Shaping a nanobody against UPF0102 protein EPN37_09795

Our target was UPF0102 protein EPN37_09795, from a Chitinophagaceae bacterium.

Target sequence: MARHNDIGKVGEEIAAKHLQDKGFKILSRNWRIEKWEVDIIAEDNEERIFVEVKTRFSEDYGNPADAVTKKKQRYLISAANLYANQNNYEGKMRFDVVCVYLEKGKKAIVEHIEEAFY

Starting nanobody, numbered sequentially along the chain: QVQLQESGGGLVQAGGSLRLSCAASGRTSSLELMGWFRQAPGKEREFVAAIILMLEITYDADSVKGRFAISRDNAKNTVYLQMNSLKPEDTAVYYCAALKKLPFATFAPQANYWGQGTQVTVSS

Predicted complex (target, then binder):
């Protein structure tokens, strides 16, 4: 059964739609090179925004969405630098977190934390 | 193929309510998402609400949050848009749209199917 995989995919789709509705330009989704991965790369006001998507389904809830760990933050910063080098990007980089809360038959709840870390 | 038929539009006073329906027919088993867009005179078509059919998870545009709700009839390939606390700025032609496959983020203009639209007019 691919129920868990479907939930994660739905969460990422909703996060992407949220960003688009806020006027962000989606540049890449599920960007990967070797071991490096970024969920969404977007652009707004000449900033390159690297987005981590966290999805919670009602059966998994019990705590608020956890903050991105320092280890994960350093990982994402490293991935963004690799992206910038490969794309000759020298502009501002920003790191956002989008938390998506899902329950079957209910409205998705989106919490967007801009500039969540640096 | 899939055909979409909207109904339920009309004239209503500000503060009132309407319920739009979109019946899908044809090869509907391939649809993953249905939703509503609207287009006011002189404006571009804008997203209103969507429902991901398998899990019935919904997402609404900020402009209608708290006032509109999209839902689905469990026994039918029909989605509804319940519109409450209507304002004159909600006046538009409302279009039903459907996608066979994600990505949801590119729903319009990449929807696979569009209805012909139903007029909603909100008088002050």
């Amino acid at each position: 059964m691919a129920r868990h995989n479907d939930i994660g995919k739905v969460g990422e789709e909703i996060a992407a739609k949220h960003l688009q509705d806020k006027g962000f330009k989606i540049l890449s989704r599920n960007w990967r090179i070797e071991k490096w991965e970024v969920d969404i790369i977007a652009e707004d006001n000449e900033e390159r925004i690297f987005v981590e998507v966290k999805t919670r389904f009602s059966e998994d809830y019990g705590n608020p969405a956890d903050a991105v760990t320092k280890k994960k933050q350093r990982y994402l910063i490293s991935a963004a630098n690799l992206y910038a080098n490969q794309n000759n990007y020298e502009g501002k980089m920003r790191f956002d977190v989008v938390c998506v809360y899902l329950e079957k038959g209910k409205k998705a709840i989106v919490e967007h934390i801009e500039e969540a870390f640096y | 193929q899939v055909q979409l038929q909207e109904s339920g539009g009309g004239l209503v006073q500000a503060g009132g309510s309407l319920r739009l329906s979109c019946a899908a027919s044809g090869r509907t088993s391939s649809l993953e998402l249905m939703g509503w867009f609207r287009q006011a005179p002189g404006k571009e078509r804008e997203f209103v609400a969507a429902i991901i059919l398998m899990l019935e998870i919904t997402y609404d545009a900020d402009s209608v949050k708290g006032r509109f709700a999209i839902s689905r009839d469990n026994a039918k390939n029909t989605v509804y848009l319940q519109m409450n606390s209507l304002k004159p700025e909600d006046t538009a032609v409302y279009y039903c749209a459907a996608l066979k496959k994600l990505p949801f983020a590119t729903f319009a203009p990449q929807a696979n199917y569009w209805g012909q639209g139903t007029q909603v007019t909100v008088s002050s």

Every structure and binding outcome here was predicted by computer, and none was measured.

The first step was E56Y in the binder's CDR2, where the glutamate shared a backbone hydrogen bond with target G105. Predicted binding seemed far weaker than for the parent, our best design so far, which we kept. The variant could not be placed reliably, so contacts offered no explanation.

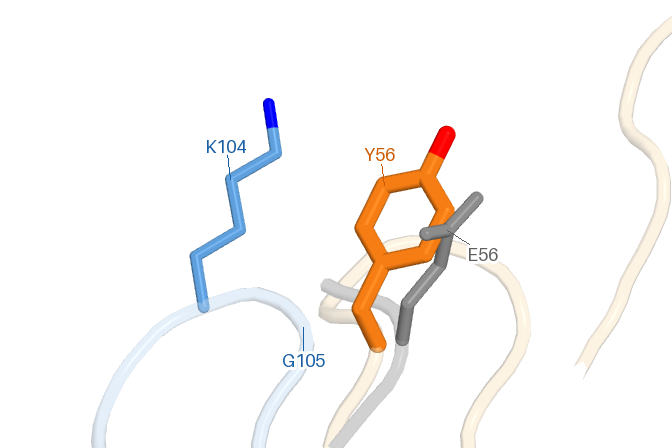
E56Y laid onto the parent's pose near target K104 and G105, with the old side chain gray, the new one orange and target residues blue. Throughout, dashed lines are the polar contacts of just the one model drawn; the text counts only contacts that most of the models share.

Next, E56D shortened that same glutamate beside target G105. This sequence was predicted to bind more tightly and became the parent. The backbone bond remained, while binder M54 gained contact with target D6, and binder L55 with target F57 and K104. Perhaps the shorter side chain helped the loop settle.

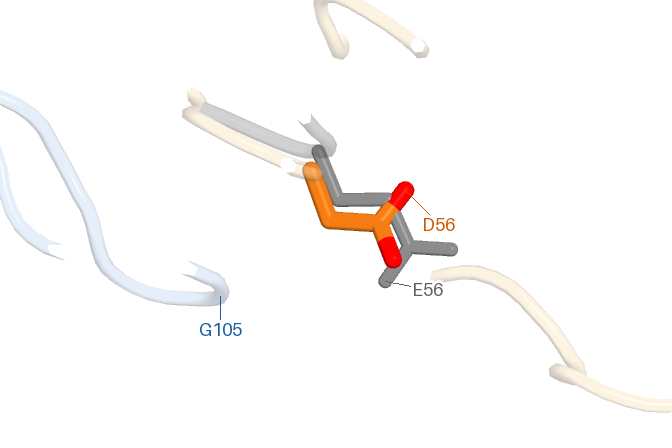
E56D beside target G105.

M34V replaced a CDR1 methionine that had no lasting contact with the target. The computed call on binding was favorable, and we carried it forward. Valine made no lasting contact either, but binder M54 gained packing against target V10, and binder F104 against target E13 and I14, suggesting an indirect effect on the loops.

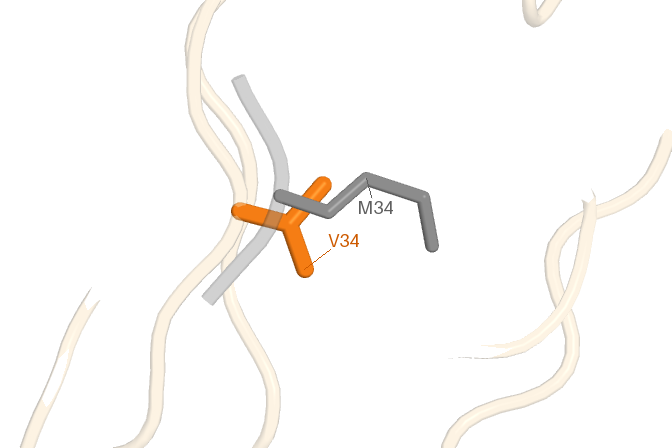
M34V, with no target residue close enough to show.

I52Y enlarged a CDR2 residue resting on V10 and I14 of a target helix. In predicted binding, the advantage went to the parent. Tyrosine kept both contacts and reached target E13, but binder F104 lost its backbone hydrogen bond to E13, and binder M54 left target V10. The ring may have crowded its neighbors in this parent.

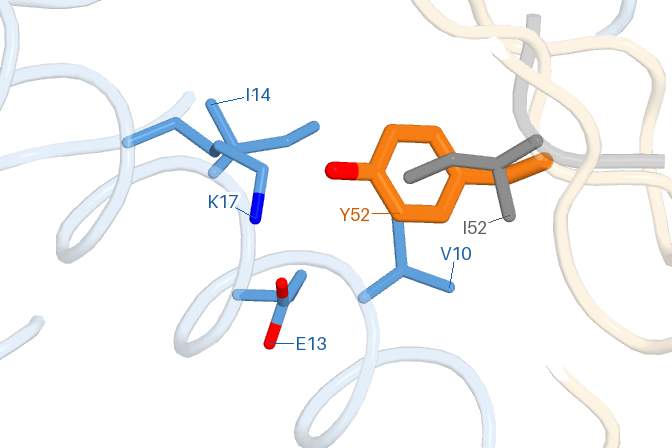
I52Y among target V10, E13, I14 and K17.

M54P replaced the CDR2 methionine lying against target D6 and V10. The variant roughly tied on predicted affinity, and the parent stayed. Proline touched target N5 instead, and two contacts farther along the binder lapsed, so methionine's packing was apparently dispensable.

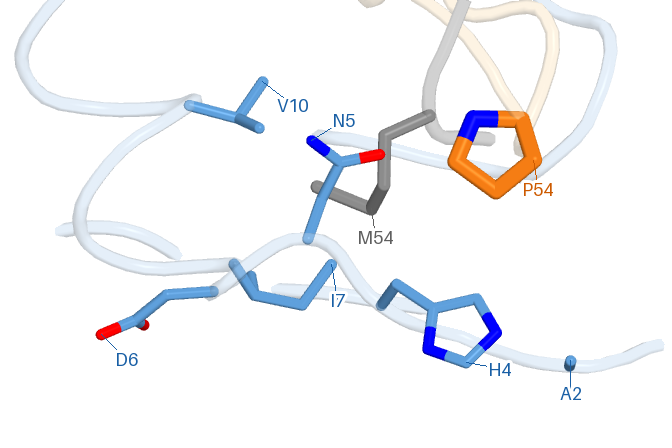
M54P near target N5, D6, I7 and V10.

I52T put a small polar residue where isoleucine covered target V10 and I14. Modelled binding looked far weaker than the parent's. Threonine reached only V10, and binder M54, I57 and T58 each lost a contact. It was probably too short and polar for this hydrophobic patch.

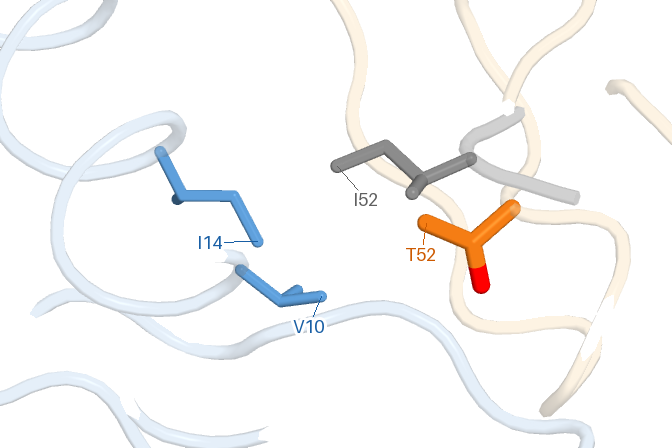
I52T beside target V10 and I14.

In CDR3, F104Y added a hydroxyl to a residue that packed against target E13, I14 and K17 and bonded to E13 through its backbone. This sequence was expected to bind much more loosely. Tyrosine made backbone hydrogen bonds to target E13 and R29, but the packing vanished. The site may have been unable to accommodate the hydroxyl.

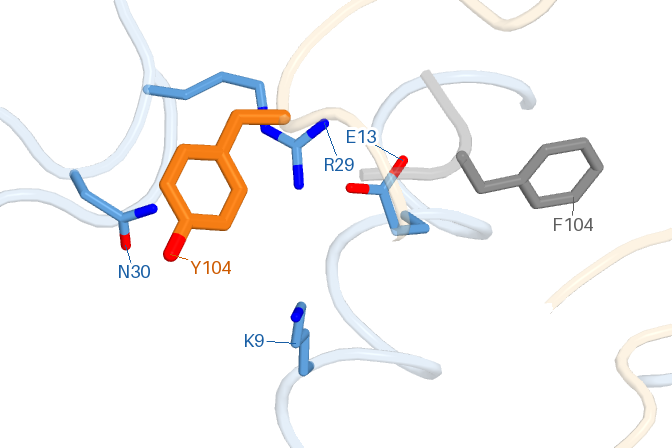
F104Y near target K9, E13, R29 and N30, with the parent laid onto the new pose.

Y59W replaced the CDR2 tyrosine that lay against target I14 and K17 and hydrogen-bonded to target D21. The predicted effect on binding was strongly unfavorable. The nanobody shifted, and tryptophan met target V10 and I14 without the D21 bond. Binder E32 and D62 approached target D6 and D21, respectively, so repulsion between acids may have compounded a poor fit.

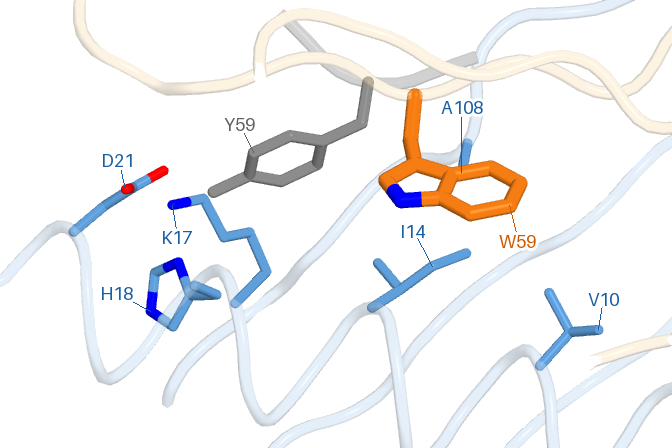
Y59W among target V10, I14, K17 and D21.

P103S changed a CDR3 proline that only grazed target E13 and R29. The predicted advantage went to the variant, our new parent. Serine merely brushed E13, but binder L102 gained packing against target V10. Removing proline's backbone constraint may have let its neighbor fit better.

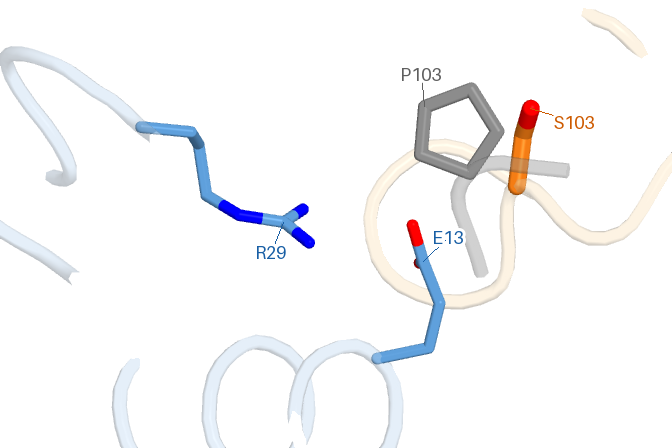
P103S near target E13 and R29.

T58W replaced a CDR2 threonine that paired its backbone with target K106 and A108 and also hydrogen-bonded to the backbone of target K107. On computed affinity it about tied with the parent, which we retained. Tryptophan preserved the pairing and leaned on K106 and K107, but binder I57 lost packing and binder Y59 lost its bond to target D21. Gains and losses plausibly cancelled.

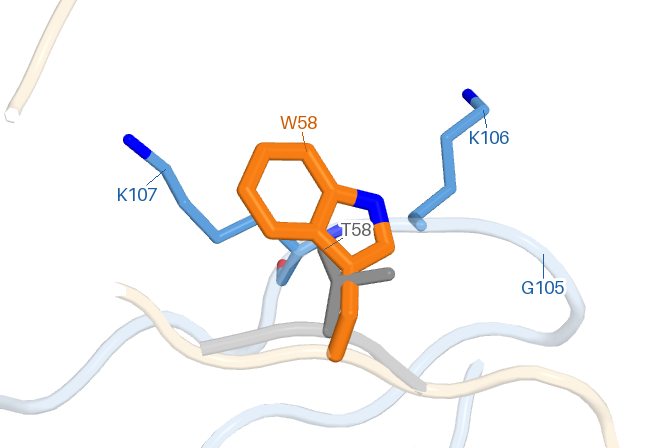
T58W alongside target G105, K106 and K107.

The next step combined I52Y/F104L. The isoleucine touched target V10 and I14, and the phenylalanine touched target E13, I14 and K17. Predicted binding appeared stronger, and both replacements went forward. Y52 covered V10 and I14, while L104 covered I14 and K17 and kept the backbone bond to E13. Binder L102 also reached target D6. Recall that I52Y alone had hurt. Perhaps the smaller leucine made room for tyrosine around I14, although F104L was never tried alone, so we could credit only the pair.

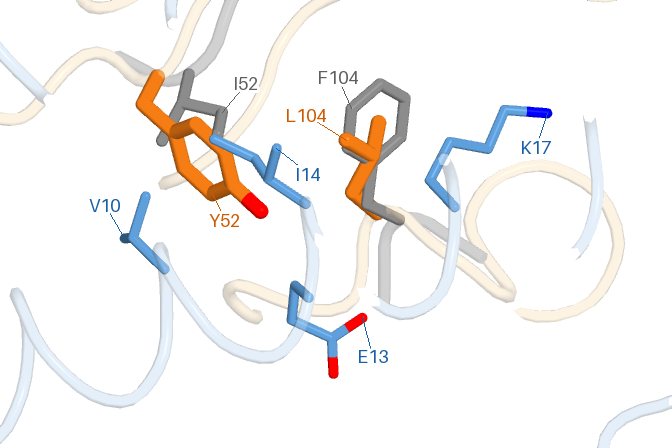
I52Y/F104L around target V10, E13, I14 and K17.

L104T then replaced that leucine on target I14 and K17. The sequence was modelled as binding far more loosely than the parent. Threonine touched target E12 instead, and binder residues 104 and 105 both lost their backbone bonds to target E13. A sizeable hydrophobic side chain probably held this loop in position.

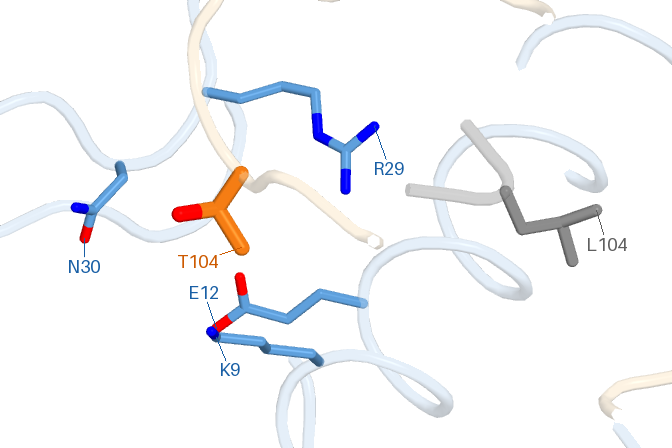
L104T near target K9, E12, R29 and N30, with the parent laid onto the new pose.

D56S/L104A changed both the aspartate, by now only skimming target G105 and K106, and the leucine on target I14 and K17. The computed verdict was strongly unfavorable. Serine skimmed the same residues, while alanine lost the packing and made its backbone bond to target R29 instead of E13. That echoed L104T, although the two replacements' effects could not be separated.

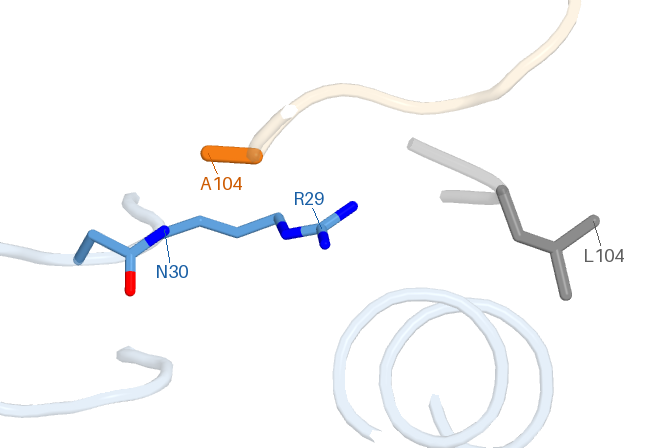
L104A near target R29 and N30, with the parent laid onto the new pose.

M54S removed the methionine that now lay across target R3, D6 and I7. Predicted binding was about a tie, and the parent stayed. Serine made no persistent contact, suggesting again that this position contributed little despite its packing.

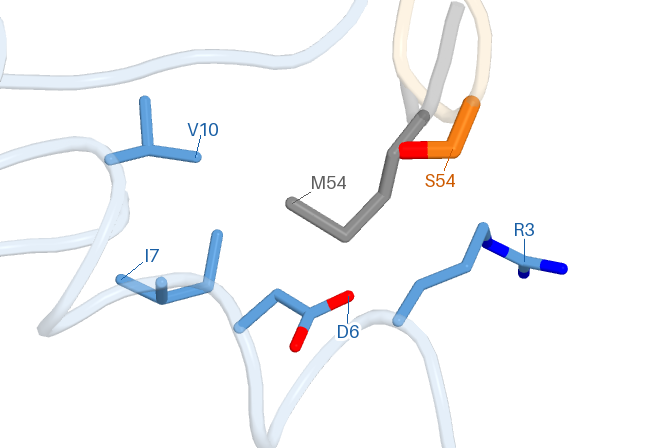
M54S near target R3, D6, I7 and V10.

T58K/S103K put lysines at the threonine paired with target K106 and A108 and at the serine brushing target E13. Against the parent, the variant lost heavily on predicted affinity. K58 kept the pairing and touched target K106 and K107, while K103 hardly engaged E13. The pose moved, and binder L55 left target F57 and K104. Positive charge beside that lysine-rich target loop may have hurt, but neither replacement was tested alone.

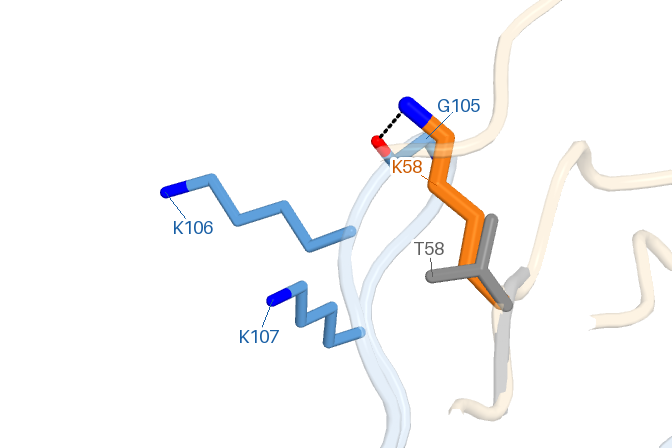
T58K alongside target G105, K106 and K107.

Y59D exchanged the tyrosine contacting target I14, K17 and D21 for a short acid. Predicted binding fell far below the parent's. Aspartate only grazed K17, having lost the packing and the hydrogen bond. As with tryptophan, the likely lesson was that tyrosine's ring and hydroxyl together suited this site.

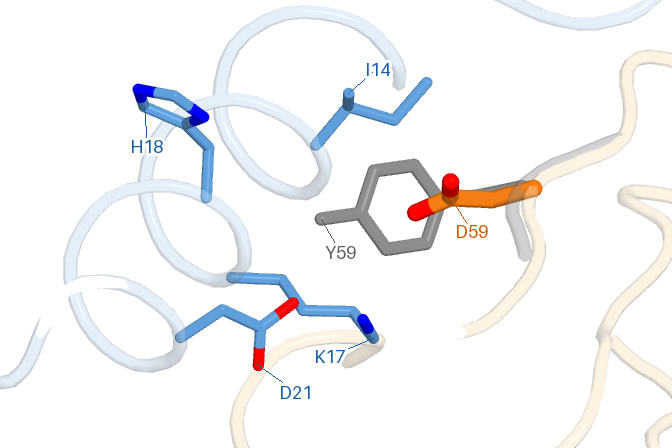
Y59D near target I14, K17, H18 and D21.

The best design overall carried M34V/I52Y/E56D/P103S/F104L. It was predicted to bind far better than the starting nanobody, with a confidently modelled interface.

Final sequence: QVQLQESGGGLVQAGGSLRLSCAASGRTSSLELVGWFRQAPGKEREFVAAIYLMLDITYDADSVKGRFAISRDNAKNTVYLQMNSLKPEDTAVYYCAALKKLSLATFAPQANYWGQGTQVTVSS

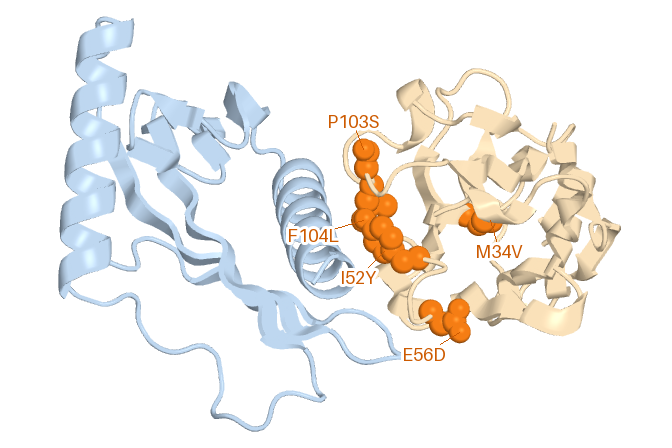
The final complex, with the target pale blue, the binder pale orange and side chains that differ from the start as orange spheres.

So what did this target want? The predictions favored hydrophobic cover over its helix at V10, I14 and K17. On the binder, that meant tyrosine at 59, which also bonded to target D21, and a substantial nonpolar residue at 104, with the CDR3 backbone bonded to target E13. Tyrosine at 52 with leucine at 104 did best, ahead of isoleucine with phenylalanine.

Along the target loop from G105 to A108, the predictions favored designs with backbone pairing through binder 55 and 58. They also preferred valine at binder 34, aspartate at 56 and serine at 103, apparently for their effects on neighbors, while 54 tolerated proline or serine and 58 tolerated tryptophan. They argued against threonine at 52 or 104, tyrosine at 56 or 104, tyrosine at 52 alongside F104, tryptophan or aspartate at 59, and the pairs D56S/L104A and T58K/S103K.